Interviewer: The target is an HNH endonuclease, possibly just one domain of it: MRKPEEIRADIEKLTKELEAVKIHESRQVAAVNILYNLGWTHDPHKGWQKPEPKRSDYKAPIKAGELATWEDGHIGGTVYIRSVGDKYAQVSHVRGISRIGADVVNGSFAIEKSKLTVRPREYFIGRR

The starting minibinder is: LSAVEREERRLYRRLERAIRRYLRALERAGDGSTPEEERAFRQMLQAYVEYVQFYDRNFGPYPF

Predicted complex (target, then binder):
């Protein structure tokens, strides 16, 4: 049978271990919240991934299948890039954008590539 | 790049390094708290607060 002082030592050790687990869990919750607030996402195979570079420095190449904003003086809008030529891209208007896709209007028109800025889908949906 | 934009990139890189250091320390800590994991968390939290305050002051609300 264990002595009283041995029993008290075991209780103290387990109490400290429980407190350390609680502190550790609390920090993990805070860290996950920090990462989500920064736009980081968790991939089961790659782990935590930082978001793509944001709008002020975003310079994705202009290519078919991308979403873009365009600007010509005081007018502009959101377009879907259908094809890309040397100076111009053929684009279509976009009525709406969601997490699962873009509602692209039939028909196309030409815009100078210099007036287009490719944007990730998250640009249009906003921050969570 | 303007001075403000360079500082934003510097602060973000510092924050990213602190995040990755914390994630490594967390993996090593397993189920319990360790001094390394605690220090790395504090450094990450400090870098996070500094970055978002800087961003909010100079560019407006962080977009994510």

Designer: Every structure and binding outcome here comes from computation, not measurement.

Interviewer: The first candidate changes the binder's Tyr12 to Phe and Glu37 to Asp. Tyr12 hydrogen-bonds to target Trp40, while Glu37 hydrogen-bonds to target His24 and forms a salt bridge with Arg27. Is predicted binding lower or higher?

Designer: Far lower, with no reliable placement on the target. Phe lacks the hydroxyl and Asp has a shorter reach, so either could break a polar link. The starting design remains our reference.

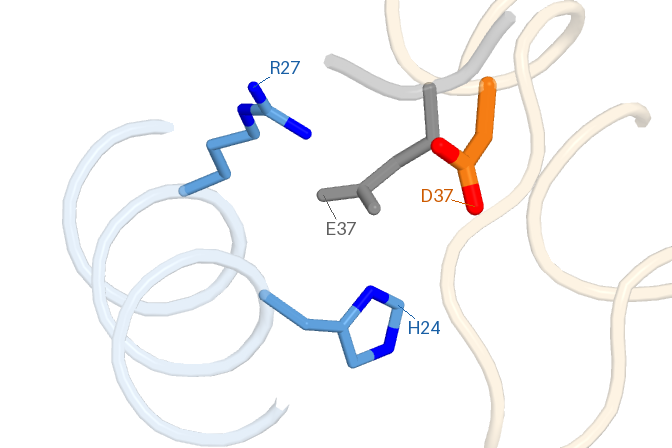
Glu37 to Asp beside target His24 and Arg27, with the old side chain gray, the new one orange and target residues blue. Here and below, any dashes link polar atoms that lie close in one sampled model; some don't hold up in repeat predictions, and the text doesn't count them.

Interviewer: Explain what Leu15 to Ala with Glu38 to Met does. The originals rest against target Leu38 and Arg27, respectively.

Designer: It severely impairs predicted binding, leaving no dependable pose. Ala probably leaves a hydrophobic gap, while Met removes a negative charge near the arginine.

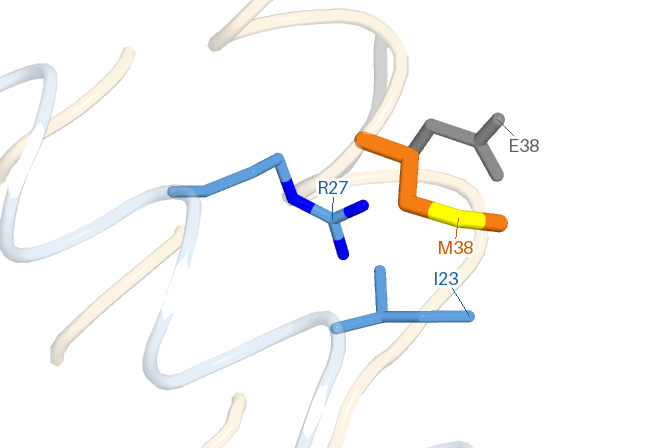
Glu38 to Met, overlaid on the reference pose, near target Ile23 and Arg27.

Interviewer: Ile19 lies against target Leu35 and Trp40, and Leu23 against target Trp48. How does binding shift with Ile19 to Glu and Leu23 to Met?

Designer: Sharply downward in the prediction, and the complex is uncertain. Burying a charge among hydrophobic residues is the likely cost, though Met may contribute.

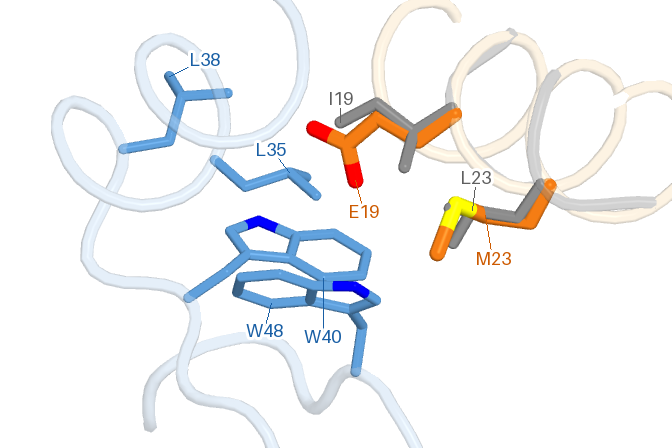
Ile19 to Glu and Leu23 to Met, overlaid near target Leu35, Trp40 and Trp48.

Interviewer: Assess whether Ile19 to Ala with Glu38 to Asn damages binding. These touch the target's Leu35–Trp40 patch and Arg27, respectively.

Designer: It does; predicted binding suffers badly, and no convincing pose emerges. Ala is nonpolar but may be too small for that patch, and Asn loses the charge.

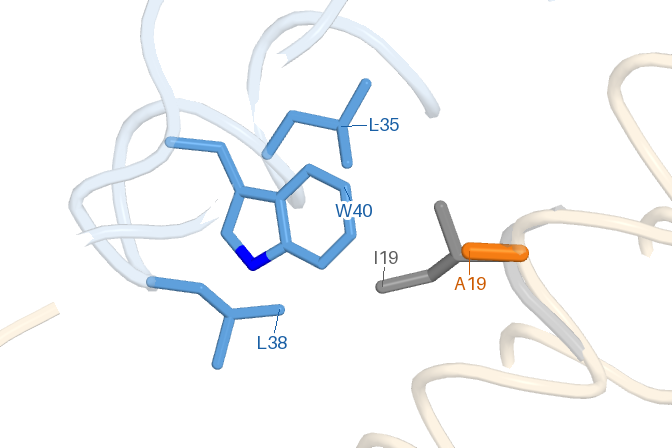
Ile19 to Ala, overlaid near target Leu35, Leu38 and Trp40.

Interviewer: Take Glu38 to Trp and Phe64 to Trp, where the originals contact target Arg27 and graze target Asn37. Would dropping this candidate mean missing a better binder?

Designer: No, predicted binding declines. The binder's Trp38 still meets target Arg27, but its Trp64 finds no lasting partner. The pose moves, bringing binder Arg9 near target Arg128, where like charges may repel.

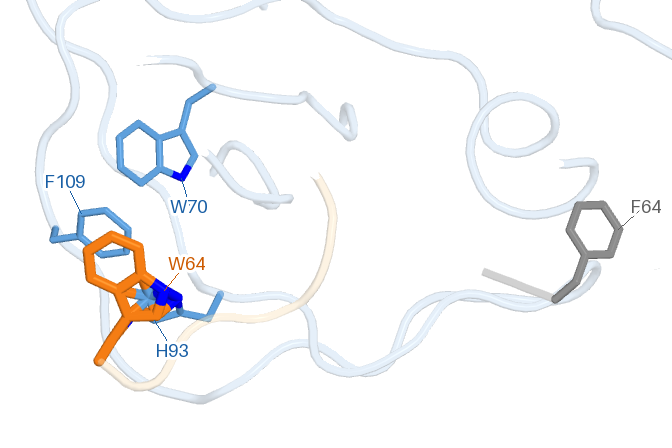
Phe64 to Trp, overlaid on the new pose, with target Trp70, His93 and Phe109.

Interviewer: Gly30, in the binder's loop, makes a backbone hydrogen bond to target His24. Phe41, in its second helix, covers target Arg27 and Ala30. Is binding lower or higher after Gly30 to Asp and Phe41 to Met?

Designer: Much lower, by prediction, with no trustworthy pose. The loop may need glycine's flexibility, or Met may replace the flat ring poorly.

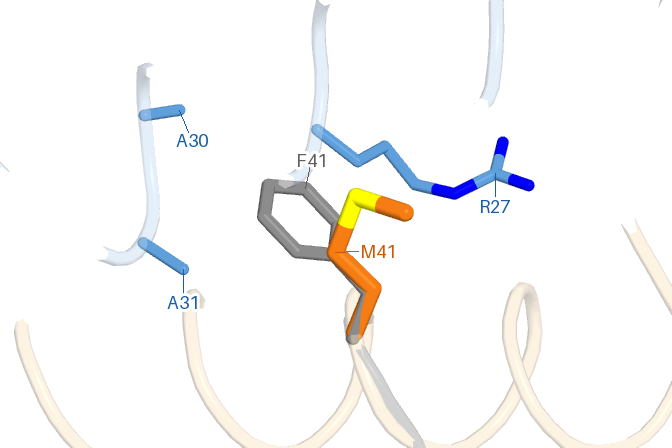
Phe41 to Met, overlaid near target Arg27, Ala30 and Ala31.

Interviewer: What do Gly32 to Lys and Ser33 to Ala do? Gly32's backbone hydrogen-bonds to target His24, while Ser33 touches target Ala20 and hydrogen-bonds to Arg27.

Designer: They enhance predicted binding, and this becomes the reference. The pose adjusts, with Ala33 settling against target His24 and Lys32 only brushing it. The loop may seat better despite losing those hydrogen bonds, but neither mutation can be credited alone.

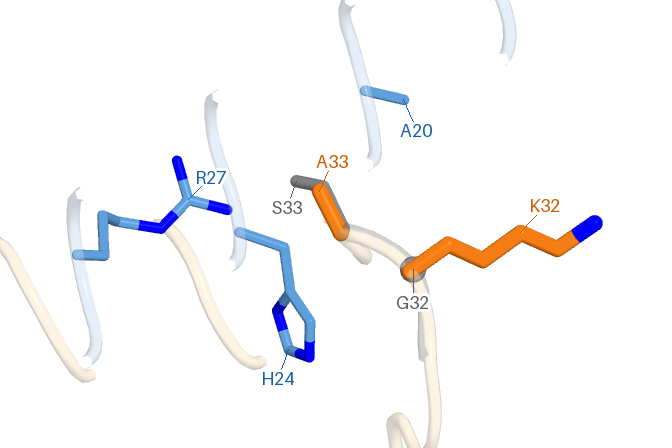
Gly32 to Lys and Ser33 to Ala, overlaid on the new pose, near target Ala20, His24 and Arg27.

Interviewer: How does binding shift, if at all, with Ile19 to Val and Phe59 to Leu? Ile19 meets target Leu35 and Trp40, and Phe59 meets target Ala60 and Pro61.

Designer: The prediction shifts downward. In an altered pose, Val19 keeps both partners, while Leu59 has no stable contact. Both side chains shrink, which probably loosens the fit.

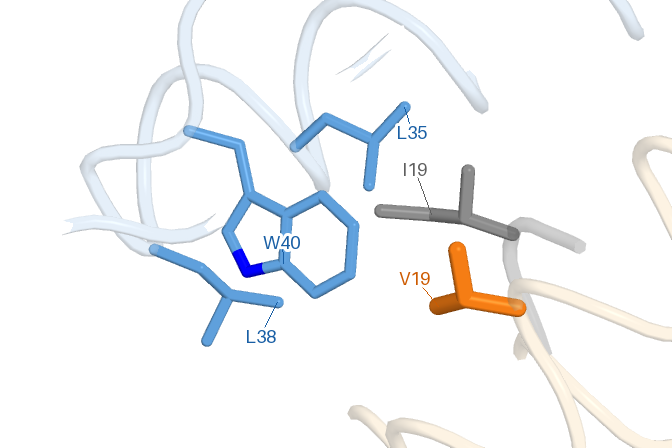
Ile19 to Val beside target Leu35, Leu38 and Trp40.

Interviewer: Glu16, in the first helix, lies against target Trp40 and forms a salt bridge with Lys50. Asp31 skims target Val21 and His24. Do Glu16 to Trp and Asp31 to Leu damage binding?

Designer: They do; predicted binding suffers greatly. Trp16 touches target Trp40 but loses the salt bridge, and Leu31 gains little. As the binder moves, its Tyr12 loses the hydrogen bond to Trp40, and its Glu37 the salt bridge to target Arg27. Added bulk apparently cannot replace those polar links.

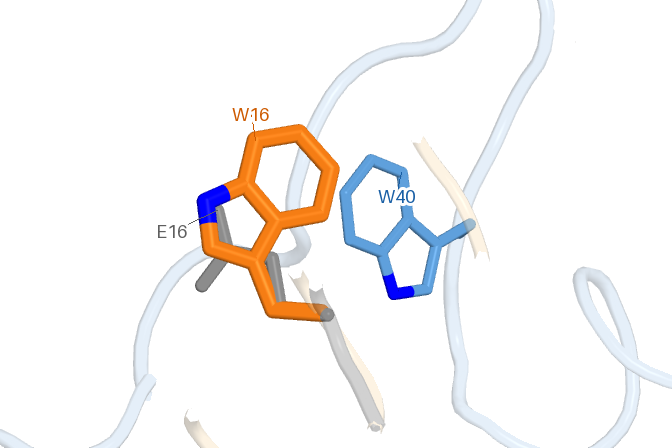
Glu16 to Trp, overlaid on the new pose, beside target Trp40.

Interviewer: Consider Glu16 to Leu with Arg20 to Ala. Both originals touch target Trp40, and Glu16 pairs with Lys50. Would skipping this mean missing a better binder?

Designer: No, predicted binding falls steeply, and the placement is unreliable. Removing both the acid and arginine's long side chain plausibly weakens the hold around Trp40.

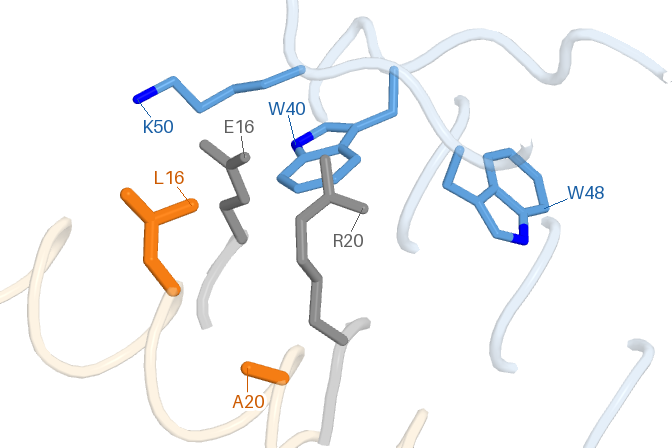
Glu16 to Leu and Arg20 to Ala near target Trp40, Trp48 and Lys50.

Interviewer: Val4 has no consistent target partner, and Glu8 just brushes target Tyr58. Is binding lower or higher after Val4 to Ala and Glu8 to Asp?

Designer: Neither; the prediction is essentially the same, so the reference stays. Ala4 remains free, while Asp8 forms a salt bridge with target Arg127 in a shifted pose. An extra charge pair at the edge need not help.

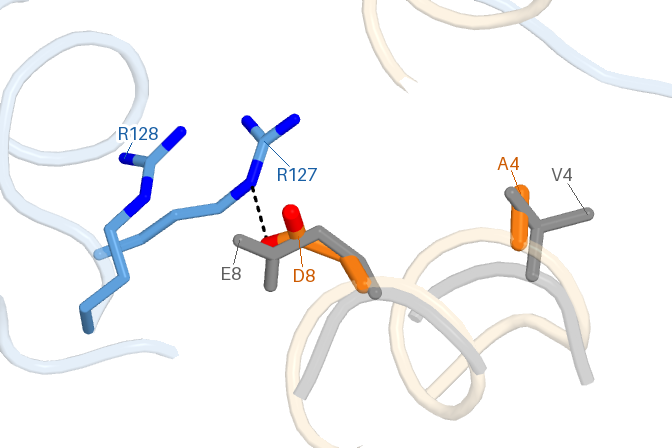
Glu8 to Asp and Val4 to Ala, overlaid on the new pose, with target Arg127 and Arg128.

Interviewer: Explain what Val4 to Ala does alongside Asp31 to Tyr. Val4 is clear of the target, and Asp31 only grazes its Val21 and His24.

Designer: It leaves predicted binding about unchanged, and neither mutation is kept. Tyr31 hydrogen-bonds to target Glu17 and rests on Val21. However, the pose shifts and binder Phe64 leaves target Leu38 and Gly39, so gains and losses may cancel.

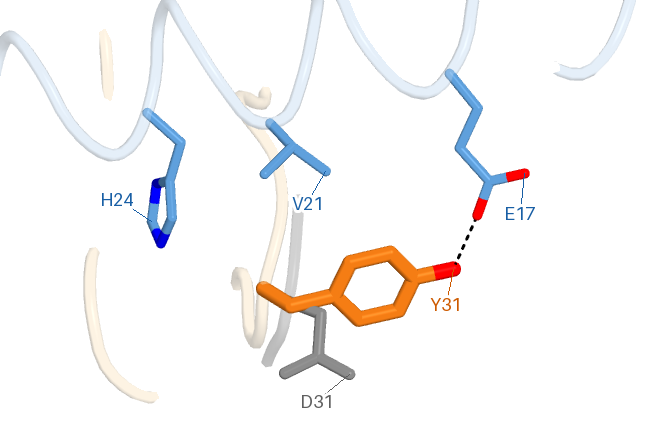
Asp31 to Tyr near target Glu17, Val21 and His24.

Interviewer: How does binding shift with Glu16 to Asp and Phe41 to Asp? Glu16 meets target Trp40 and Lys50, and Phe41 covers target Arg27 and Ala30.

Designer: Far downward in the prediction, without a credible pose. Asp16 keeps the charge but may fall short of the lysine, while Asp41 puts a charge where a ring provided packing. Either could be responsible.

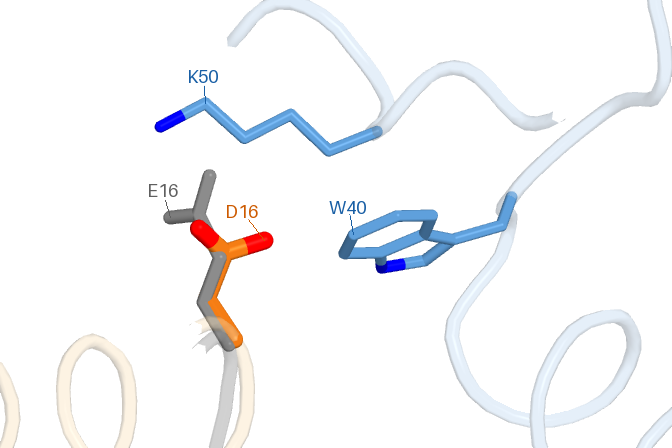
Glu16 to Asp, overlaid near target Trp40 and Lys50.

Interviewer: Assess whether Glu16 to Lys with Leu23 to Ile damages binding. The originals pair with target Lys50 and touch target Trp48, respectively.

Designer: It does; predicted binding suffers heavily, and no pose is convincing. Lys16 would face another positive charge, and Ile's branching may fit the tryptophan less well.

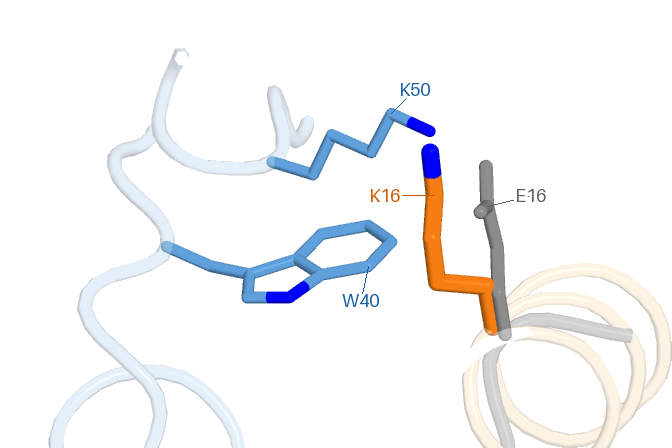
Glu16 to Lys, overlaid near target Trp40 and Lys50.

Interviewer: Take Glu16 to Gln and Lys32 to Arg. Glu16 has its salt bridge to target Lys50, and Lys32 lightly touches target His24. Would dropping this candidate lose a better binder?

Designer: No, predicted binding declines. Arg32 stays marginal, and Gln16 touches target Trp40 and Lys50 without a salt bridge. The pose shifts, binder Tyr12 and Arg20 lose their links to Trp40, and Arg20 approaches Lys50. Because Gln nearly matches Glu in shape, the missing charge is the likely cause.

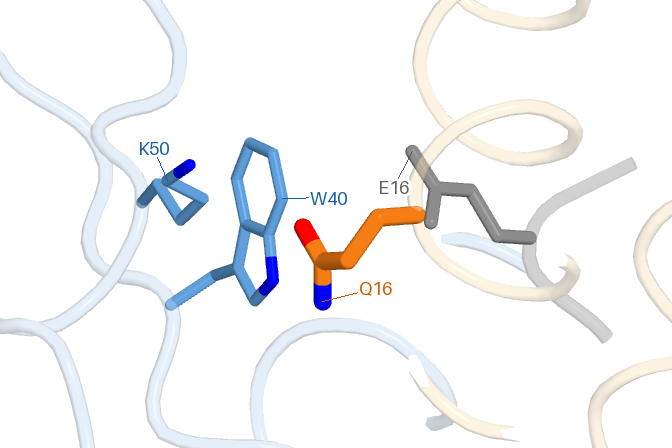
Glu16 to Gln beside target Trp40 and Lys50.

Interviewer: On the first helix, Tyr22 contacts target Ala31 and Leu26 contacts target Gln28. Is binding lower or higher after Tyr22 to Phe and Leu26 to Phe?

Designer: Higher, by prediction, making this the reference. Both positions keep their partners, while Phe22 adds target Arg27 and Phe26 adds target His24. Binder Glu37 also packs against Arg27. The two rings probably cover the target helix more fully, though their contributions can't be separated.

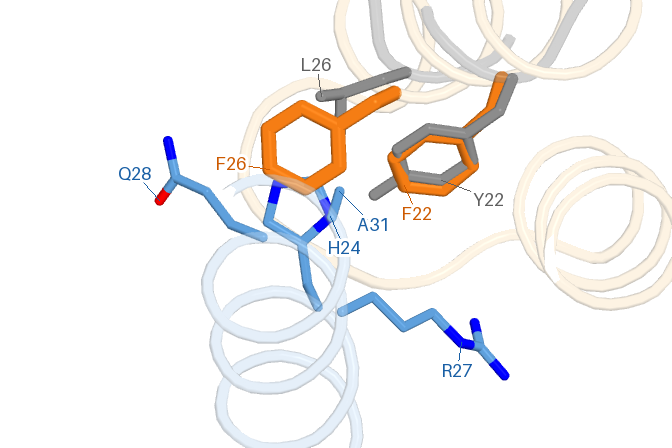
Tyr22 to Phe and Leu26 to Phe against target His24, Arg27, Gln28 and Ala31.

Interviewer: What do Thr34 to Tyr and Leu45 to Phe do? The originals make only glancing contact with target Arg27 and Ile34, respectively.

Designer: They strongly impair predicted binding. Tyr34 reaches target Ala20 and His24, while Phe45 stays peripheral. The pose moves, breaking backbone hydrogen bonds from binder Gly30 to His24 and binder Ala33 to Ala20. The large ring may pry the loop away.

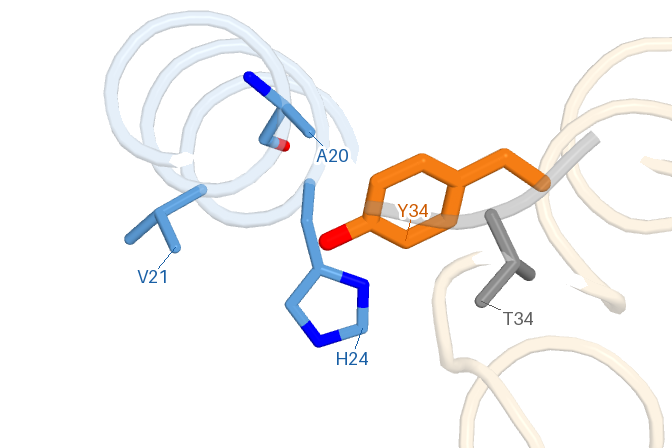
Thr34 to Tyr near target Ala20, Val21 and His24.

Interviewer: How does binding shift with Glu16 to Gln and Phe59 to Lys? Glu16 pairs with target Lys50, and Phe59 now rests against the target's Lys59.

Designer: Steeply downward, as modelled. Gln16 hardly reaches target Trp40 or Lys50, and the binder's new lysine finds no steady partner, perhaps repelled by the target's. The binder repositions, gaining contacts with target Arg99 and Ile100 that apparently don't compensate.

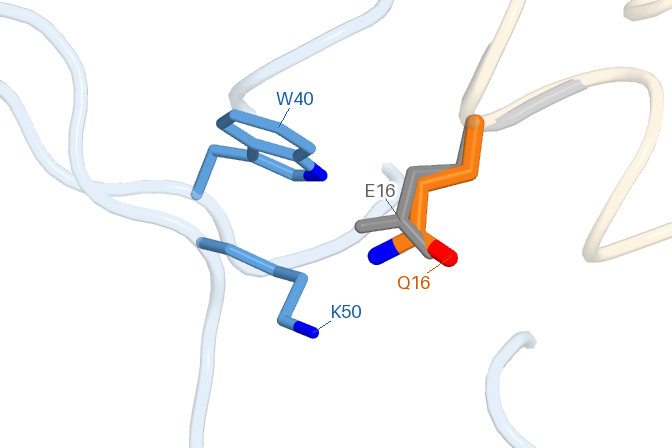
Glu16 to Gln, overlaid on the new pose, near target Trp40 and Lys50.

Interviewer: Does Glu16 to Gln with Leu45 to Asn damage binding? Glu16 meets target Trp40 and Lys50, and Leu45 skims target Ile34.

Designer: It does; predicted binding suffers severely. Gln16 touches Lys50 without the salt bridge, and binder Tyr12 and Arg20 lose their links to Trp40 as the pose changes. Asn45 still skims Ile34, but Asn suits helices poorly and may compound the loss.

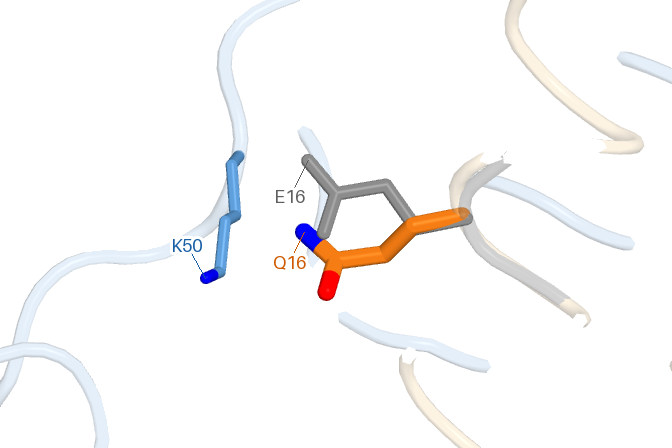
Glu16 to Gln, overlaid on the new pose, beside target Lys50.

Interviewer: Which design comes out best overall?

Designer: The one carrying Gly32 to Lys, Ser33 to Ala, Tyr22 to Phe and Leu26 to Phe. It is predicted to bind far better than the start, with a confidently modelled interface: LSAVEREERRLYRRLERAIRRFLRAFERAGDKATPEEERAFRQMLQAYVEYVQFYDRNFGPYPF

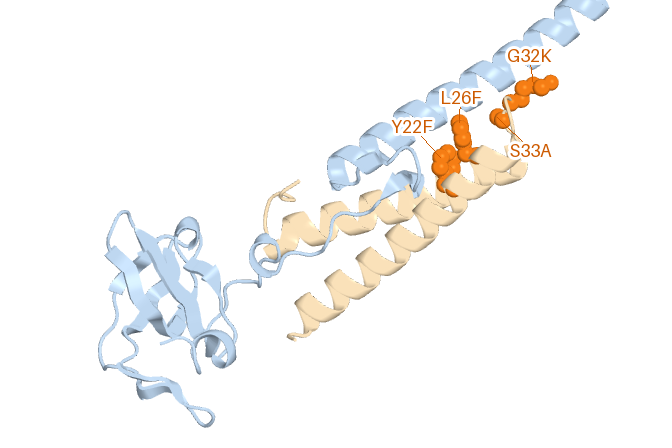
The final complex, with the target pale blue, the binder pale orange and side chains that differ from the start as orange spheres.

Interviewer: What does this target want from a binder?

Designer: The predictions favor nonpolar coverage of the target helix running from His24 to Leu38. The binder supplies it with Phe22, Phe26 and Phe41, then Met44, Tyr48, Tyr51 and Leu15. Its Ile19 and Leu23 extend that surface to target Trp40 and Trp48.

Long acidic side chains are favored at binder positions 16 and 37, facing target Lys50 and Arg27, along with Tyr12's hydrogen bond to Trp40. Every candidate replacing Glu16 fares worse, although each carries a second mutation. In the loop, the predictions favor Gly30 and Ala33, whose backbones bond to target His24 and Ala20, with Lys32 alongside.

They argue against shrinking or charging the hydrophobic contacts, removing the acids at binder positions 16 and 38, or crowding position 34. New contacts at the edge offer little predicted benefit when established ones are lost.